The binder, an antibody Fv, covered a largely helical surface of an anti-sigma factor antagonist from Rhodospirillales. The helices presented leucine, valine, isoleucine and phenylalanine side chains among polar and charged ones, while the adjoining loops contributed a tyrosine and several acidic residues.

Target sequence: MDYTVRDNGGVRELELRGQMTFEADAGFREILAEWEKGGVAECVLNLSAVEYMDSAGLGLLVLANNAAKRTGVVFRLKHPRGQVRELIEISEFHTLIPCEF

Starting binder: VH: QVQLVQSGAEVKKPGASVKVSCKASGYTFTSYDINWVRQAPRQGLEWMGMINPGNDYIRYAQKFKDRVTMTRDTSTSTVYMELSSLRSEDTAVYYCARFGLPSKSKKNRGYWGQGTLVTVSS VL: DIVMTQTPLSLSVTPGQPASISCRSSESSEFEILNNFLYWYLHKPGQPPQLLIYLLSKRASGVPDRFSGSGSGTDFTLKISRVEAEDVGVYYCMQEQNSVYTFGGGTKVEIK

Predicted starting complex, target first:
């Protein structure tokens, strides 16, 4: 999993690419470590280029939501596609984390 | 049409290694994991591991981690599974599979290779 | 790796009667929603395994509604409301946790 960072007006948008599986754990924890430093008011994960997600991927999103609550970061998702969108909808994950489809 | 085509049957002696190939076609090779599953005679299905052909990320089942190696060649859209230090209990049909994704879409359904019989005998 | 314990090892069922197969995982995820990556396969002789149920309870495309999956925590069940001749084969549960997959031991279903 690779990502690109865009900062705009205190909102950090991360465009994620590839797969969100156990492979993504290290890179995702680096993203969360920046929240502990402060200076991020809102973080948006753009999922439009994520092709696949499994239970490890959903687990990373749960960890991020917990970290957002702890650090005061407003955390939301946007534009899941294909299998990722279907997984979020079927699991009703969007009721846990705000998601713009 | 998605296809996974495996190499042919092999007969090996105990202590040898076997390398089974799985050639993928009909989809973007680097976008889906390939899993390896075996079935010994009169036994159940057993997951051996997976490889992500896009970034070479690999997970092995604990049982096989010391004897199995999975590789890929993106230029030929082919994955390989090598099992070393073969024993008679490794006699099985070995499958490569693109597992179905957790989705209602028909595009995300599972696809299995035809299987490769590996016989380990003296 | 998790261990999936599947019972019974075999079933002999009169056509038209219900069947029930249990699968138990050795571990539960910290978050219940992550236990839902539970799958059921039917393996018929001479064919590759066929997916019946994904995400605990969702039927794969083309699977009849007489098949249903349920469960929570570490306990999961596949039910066939009315067994038909075409349902003969070996049923496997499979669970994915942290990108690791584990099959149950299988349940052979036969018509008597």
């Amino acid at each position: 999993m690779d990502y690109t960072v865009r900062d705009n007006g205190g909102v950090r948008e991360l465009e994620l690419r590839g797969q969100m599986t156990f492979e993504a754990d290290a890179g995702f924890r680096e993203i969360l470590a920046e929240w502990e430093k402060g200076g991020v008011a809102e973080c948006v994960l753009n999922l439009s280029a994520v092709e696949y997600m499994d239970s490890a991927g959903l687990g990373l999103l749960v960890l991020a939501n917990n970290a957002a609550k702890r650090t005061g970061v407003v955390f939301r998702l946007k534009h899941p596609r294909g299998q990722v969108r279907e997984l979020i909808e079927i699991s009703e994950f969007h009721t846990l984390i705000p998601c713009e489809f | 049409q998605v296809q996974l085509v495996q190499s042919g049957a092999e007969v090996k002696k105990p202590g040898a290694s076997v390398k089974v190939s799985c050639k993928a076609s009909g989809y973007t090779f680097t976008s889906y994991d390939i899993n390896w599953v075996r079935q010994a005679p009169r036994q159940g299905l057993e997951w051996m591991g997976m490889i992500n052909p896009g970034n070479d990320y690999i997970r092995y089942a604990q049982k096989f981690k010391d004897r199995v190696t999975m590789t890929r060649d993106t230029s030929t859209s082919t994955v390989y599974m090598e099992l070393s230090s073969l024993r008679s209990e490794d006699t099985a049909v070995y499958y490569c599979a693109r597992f179905g994704l957790p989705s209602k879409s028909k595009k995300n359904r599972g696809y299995w290779g035809q299987g490769t019989l590996v016989t380990v005998s003296s | 790796d998790i261990v999936m314990t599947q019972t019974p090892l075999s079933l002999s069922v009169t056509p038209g009667q219900p069947a029930s197969i249990s699968c138990r995982s050795s571990e539960s995820s910290e978050f219940e929603i992550l236990n839902n990556f539970l799958y059921w396969y039917l393996h018929k002789p001479g064919q590759p395994p066929q997916l019946l149920i994904y995400l605990l309870s969702k039927r794969a495309s083309g699977v009849p509604d007489r098949f249903s999956g349920s469960g929570s925590g570490t306990d999961f069940t596949l039910k066939i409301s009315r067994v038909e001749a075409e349902d003969v084969g070996v049923y496997y549960c499979m669970q994915e946790q942290n990108s690791v997959y584990t099959f149950g031991g299988g349940t052979k279903v036969e018509i008597k």

All structures and binding effects described here were computed, not measured. The prefixes H: and L: mark the binder's heavy and light chains, residues without a prefix belong to the target, and numbering runs sequentially along each chain.

At the start, CDR-L1 laid L:F31, L:I33, L:L34 and L:F37 against the helices, and CDR-L3 hydrogen-bonded to Y52, D54, S55 and the F22 backbone. The heavy chain reached F22, E23, Y52 and E86. A script chose the mutations, and each variant was built on and compared with the incumbent, the best design so far.

The first variant combined H:S103A with L:N36Q, and its predicted affinity was higher. In CDR-H3, the serine had only grazed Q83 and E86, whereas alanine rested against E86. In CDR-L1, the asparagine had lacked a steady partner, but the longer glutamine reached S91 and hydrogen-bonded to its backbone. L:L34 also gained contact with F93, although the H:K104 backbone lost its bond to E86. Either mutation could have been responsible, and both were carried forward.

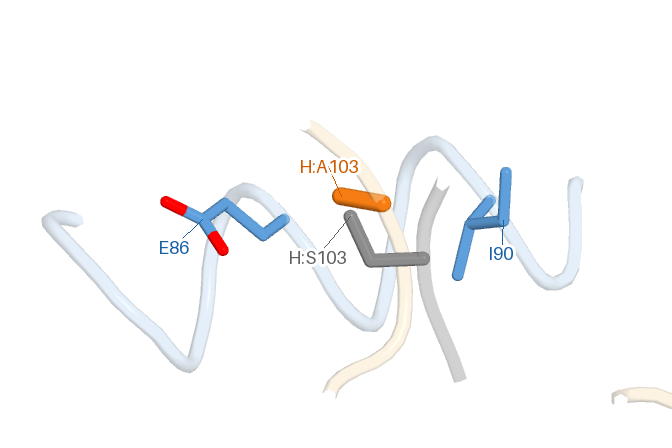
H:S103A is shown beside E86 and I90, with the old side chain gray, the new one orange and target residues blue. The close-ups each come from a single predicted structure, whose polar contacts are dashed; the description keeps to bonds found in a majority of the models.

Pairing H:N52S with L:F31L gave much lower predicted affinity. Serine gave up the asparagine's faint contact with Y52 from CDR-H2. L:F31 had spanned G59, V62 and L63, but leucine reached only V62, and L:L34 lost F93. Poorer coverage of the hydrophobic helix was a plausible cause, though the mutations were not separated. The incumbent stayed.

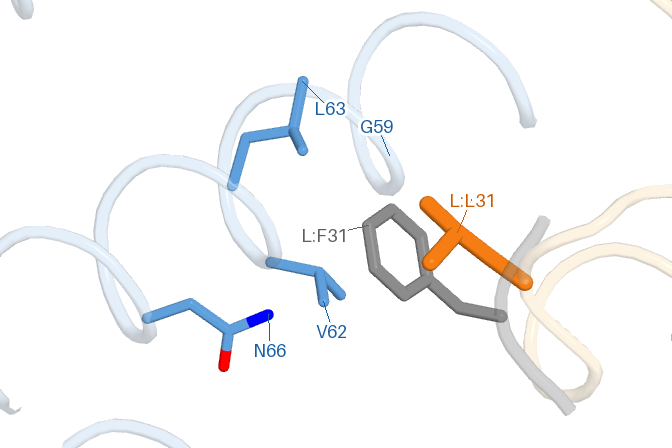
L:F31L is shown with target residues G59, V62, L63 and N66.

H:Y57A, in CDR-H2, left predicted affinity about the same. The tyrosine had leaned on T21; with alanine, the binder shifted and this position met F22 and E23. H:D33 lost its hydrogen bond to Y52 while L:E96 gained one to the S55 backbone, so gains may have balanced losses. The mutation was not kept.

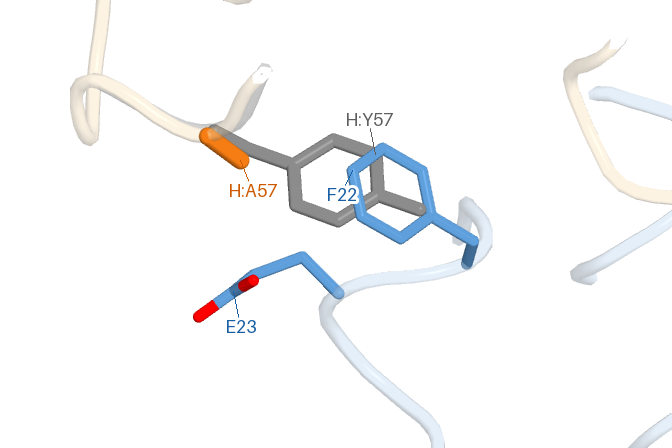
H:Y57A is shown next to target residues F22 and E23.

With H:S31T and H:K104R together, predicted affinity was higher. Threonine, larger by a methyl group, gave CDR-H1 a contact with Q83 where serine had made no lasting one. Arginine, however, only brushed E89, with which the lysine had formed a salt bridge. The contacts therefore explained the gain only in part. This variant became the incumbent.

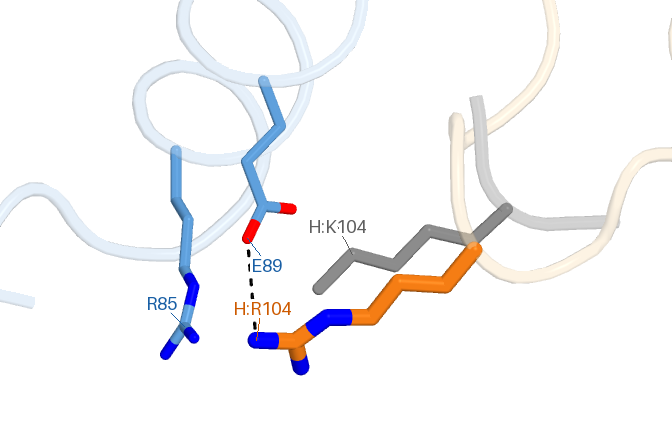
H:K104R is shown near target residues R85 and E89.

L:Q36Y made predicted affinity much lower. Glutamine had fitted against S91 and bonded to its backbone, but the tyrosine variant could not be placed reliably on the target. A bulky, rigid ring may not have suited the space available to a flexible amide. Glutamine was retained.

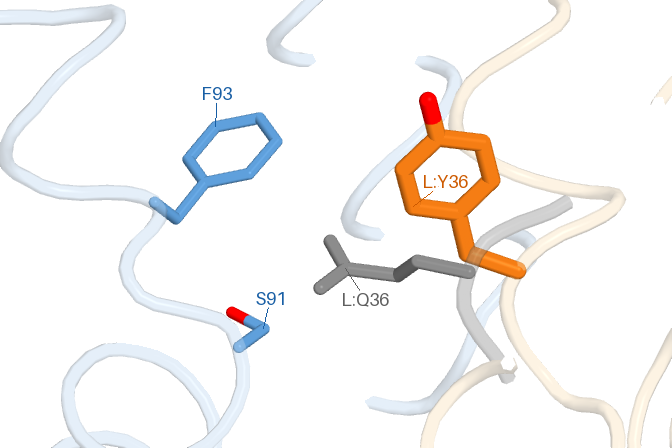
The site of L:Q36Y is shown with target residues S91 and F93.

The next variant carried H:N55Q and L:F37Y, and had lower predicted affinity. In CDR-H2, the longer amide traded Q19 for E51 and Y52. In CDR-L1, phenylalanine had lain against L58 and L87; tyrosine kept L58, touched S55 and hydrogen-bonded to S91, but left L87. Elsewhere, L:Q36 lost its packing against S91 and H:Y32 its bond to E86, while the H:A103 backbone gained a bond to E86. Neither mutation was adopted.

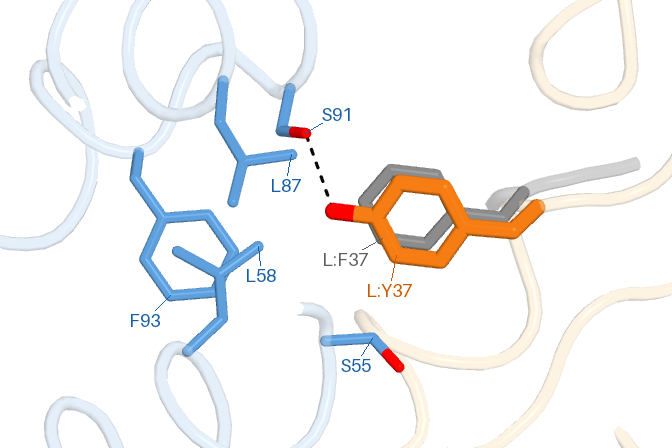
L:F37Y is shown among target residues S55, L58, L87, S91 and F93.

Predicted affinity was essentially unchanged by L:N98D in CDR-L3. Asparagine had skimmed S55, and aspartate bonded to it through its own backbone. Such a bond needs no particular side chain, and the added charge brought no evident benefit. The incumbent stood.

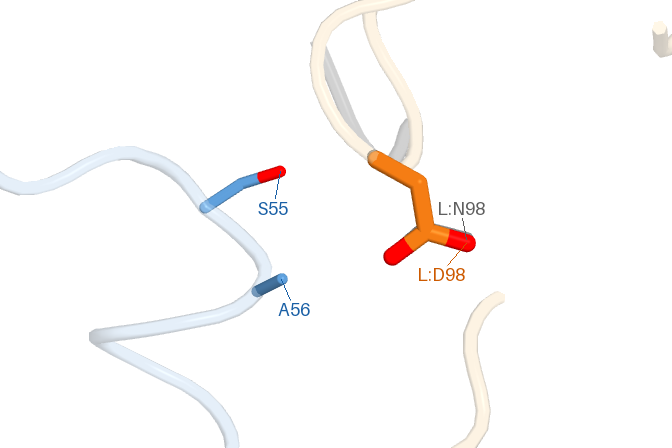
L:N98D is shown beside target residues S55 and A56.

L:F37Y was then made alone, and predicted affinity was much lower. Again the tyrosine bonded to S91 and lost L87, and again L:Q36 no longer packed against S91. The new hydrogen bond apparently did not repay the cost of bringing a hydroxyl into a hydrophobic site. The milder loss in the earlier pairing suggested that H:N55Q had partly compensated there. Phenylalanine remained.

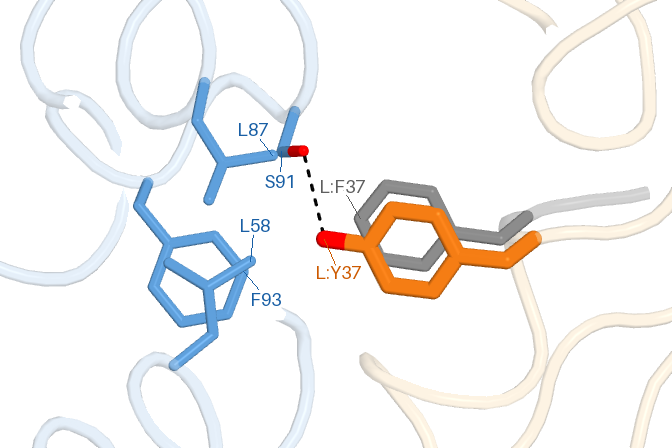
L:F37Y is shown with target residues L58, L87, S91 and F93.

For H:N52F, predicted affinity was much higher. Asparagine had touched only Y52, whereas phenylalanine lay against both E51 and Y52. Its neighbours engaged too: H:M50 met Y52, and H:N55 exchanged simple contact with Q19 for hydrogen bonds to Q19 and E51. The broad ring probably seated CDR-H2 more snugly on this target loop, outweighing the loss of the L:Q36 bond to S91 and the L:L34 contact with F93. The mutation was carried forward.

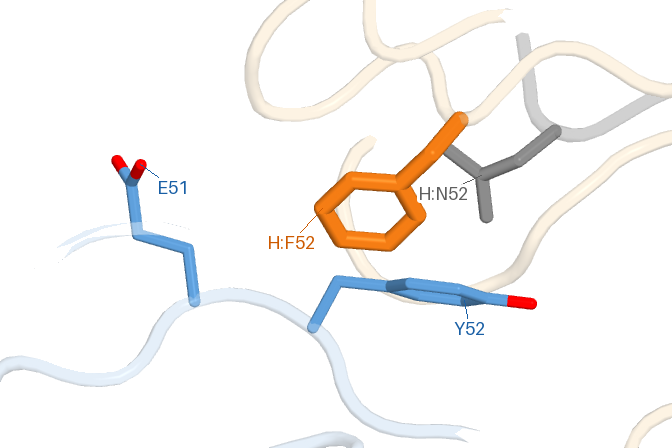
H:N52F is shown beside target residues E51 and Y52.

Combining L:F31L with L:K58W led to much lower predicted affinity. Leucine held G59 and V62 but fell short of L63. In CDR-L2, lysine had bonded to the I90 backbone and formed a salt bridge with E92, while tryptophan found no stable partner. H:Y57 and H:R59 also let go of E23. A new salt bridge from H:R104 to E92 was evidently not enough, and the variant was discarded.

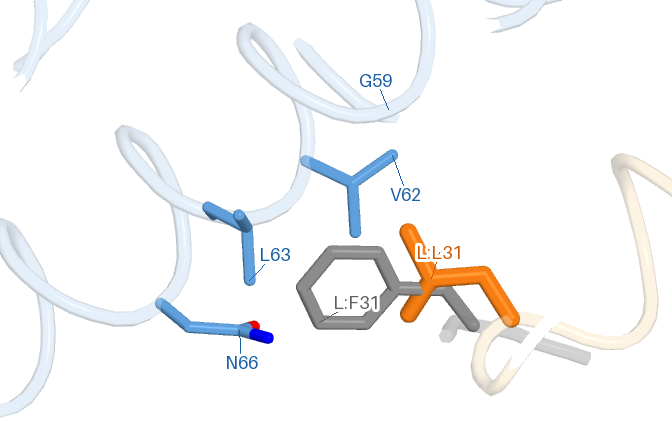
L:F31L is shown against target residues G59, V62, L63 and N66.

H:T31A produced no appreciable change in predicted affinity. In this incumbent the threonine made only glancing contact with Q83, and alanine did likewise, suggesting that the position now contributed little. Threonine was left in place.

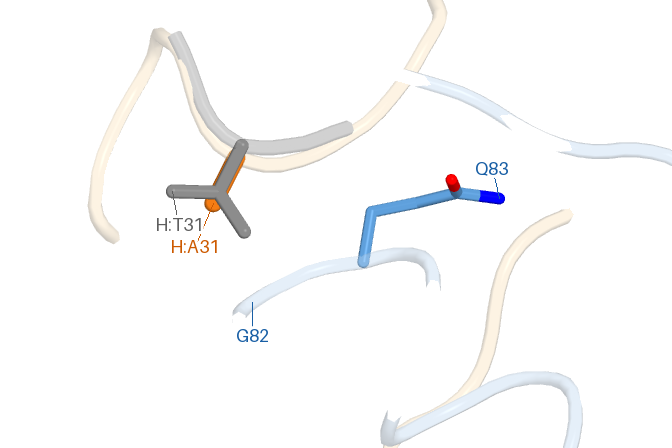
H:T31A is shown near target residues G82 and Q83.

When L:F31Y and L:Q36I were introduced together, predicted affinity was much lower. Tyrosine preserved the ring's contacts with G59, V62 and L63, and isoleucine lost only the glutamine's light touch on S91 and F93. The clearer losses were in the heavy chain, where H:D33 no longer bonded to Y52, nor H:Y57 to E23. Local contacts did not explain so large a drop, and the incumbent was retained.

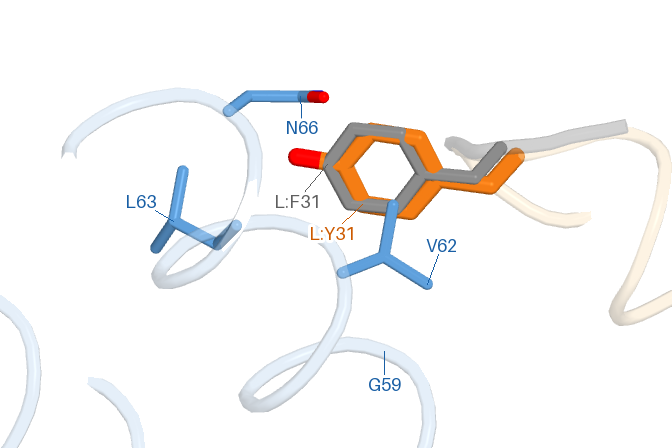
L:F31Y is shown with target residues G59, V62, L63 and N66.

The variant bearing L:Q36S and L:S99M had much lower predicted affinity and was set aside. L:Q36 had been a marginal contact, but L:S99 had hydrogen-bonded to D54 and the F22 backbone. Methionine is larger and lacks a hydroxyl, so it may have disrupted that polar site. No dependable bound structure emerged to test this explanation.

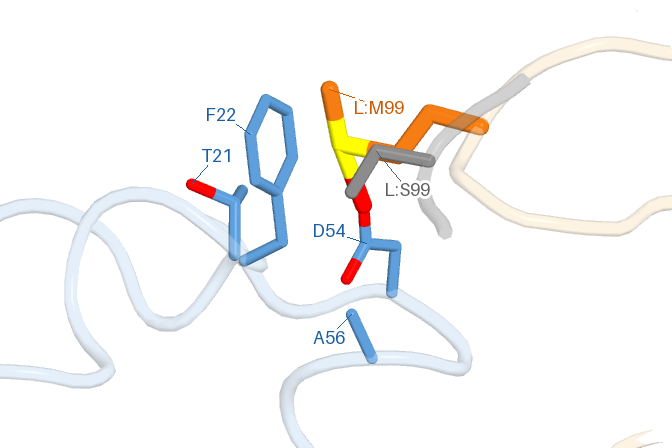
The site of L:S99M is shown with target residues T21, F22, D54 and A56.

Predicted affinity was much lower with H:F52T and L:L55F. Threonine lost E51 and scarcely reached Y52, while the bonds from H:N55 to Q19 and from H:Y57 to T21 disappeared. In CDR-L2, phenylalanine kept the leucine's contact with I90 and added S91. Removal of the heavy-chain ring thus seemed the likelier cause, although it was not isolated. Neither mutation was kept.

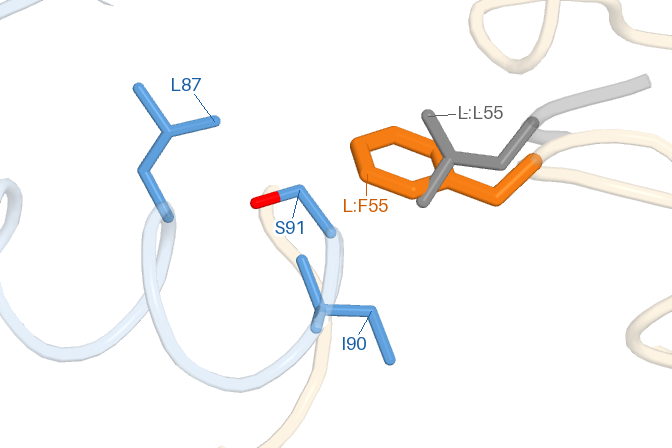
L:L55F is shown beside target residues L87, I90 and S91.

H:D33F together with H:L101I gave lower predicted affinity. In CDR-H1, phenylalanine spread over Q19, T21 and Y52 but could not reproduce the aspartate's hydrogen bond to Y52. H:M50 and H:N55 also lost their holds on Y52 and E51, respectively. In CDR-H3, isoleucine gave up the leucine's slight contact with E86 and I90. The added packing may have been worth less than the interactions it displaced, and the incumbent held.

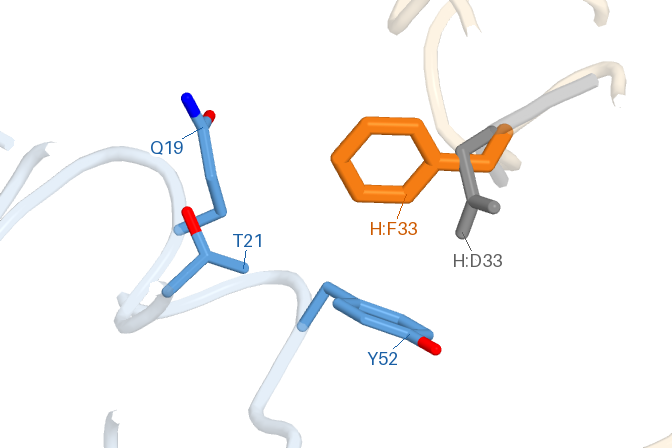
H:D33F is shown with target residues Q19, T21 and Y52.

With H:F52I and H:N108D, predicted affinity was much lower. Isoleucine retained Y52 but not E51, and H:D33 lost its bond to Y52, hinting that a branched hydrophobic side chain could not stand in for a flat ring. The CDR-H3 aspartate lost the asparagine's faint contact with I90 and added negative charge facing an acidic surface, so it may also have contributed. The variant was rejected.

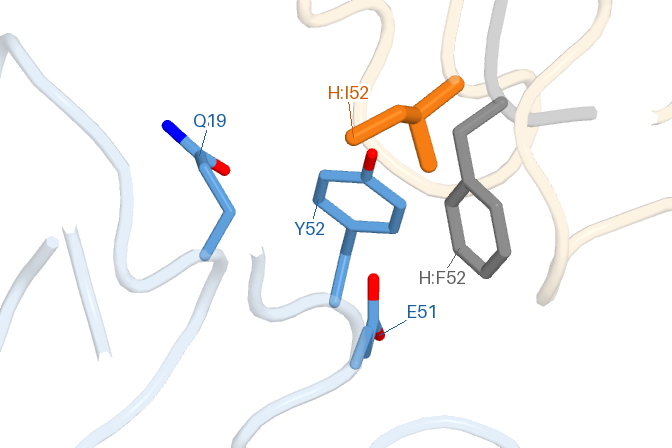
H:F52I is shown beside target residues Q19, E51 and Y52.

The best design overall was the incumbent established by H:N52F, which also carried H:S31T, H:S103A, H:K104R and L:N36Q. Its predicted affinity was much higher than that of the starting binder, and its interface was modelled with confidence.

Final binder: VH: QVQLVQSGAEVKKPGASVKVSCKASGYTFTTYDINWVRQAPRQGLEWMGMIFPGNDYIRYAQKFKDRVTMTRDTSTSTVYMELSSLRSEDTAVYYCARFGLPARSKKNRGYWGQGTLVTVSS VL: DIVMTQTPLSLSVTPGQPASISCRSSESSEFEILNQFLYWYLHKPGQPPQLLIYLLSKRASGVPDRFSGSGSGTDFTLKISRVEAEDVGVYYCMQEQNSVYTFGGGTKVEIK

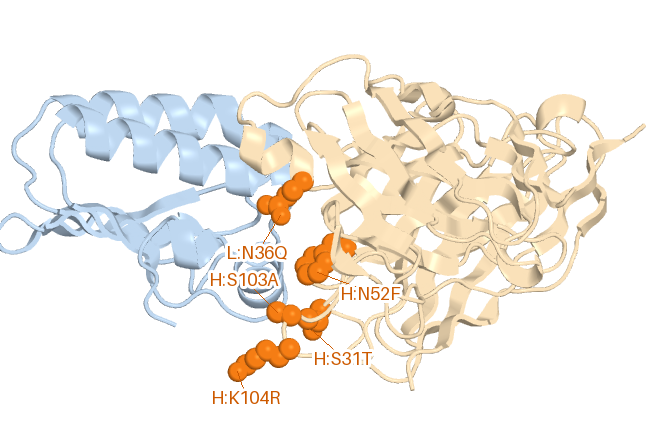
The whole final complex is shown with the target pale blue, the binder pale orange and the side chains that differ from the start as orange spheres.

Against this target, the predictions favored an aromatic ring at H:52, lying on E51 and Y52, as the clearest single gain. Around it they favored polar partners, with H:D33 bonding to Y52 and H:N55 to Q19 and E51. On the helices they favored phenylalanine at L:37, against L58 and L87, and probably at L:31, over G59, V62 and L63, although that position was only changed in pairs. Paired mutations likewise pointed to a small hydroxyl at L:99 near D54, lysine at L:58 near E92, alanine at H:103, arginine at H:104 and glutamine at L:36. Positions H:31, H:57 and L:98 tolerated the single substitutions tried. The predictions disfavored tyrosine at L:36 or L:37, variants that removed the rings at H:52 or L:31, and variants that replaced the polar groups at H:33, L:58 or L:99 with hydrophobic bulk.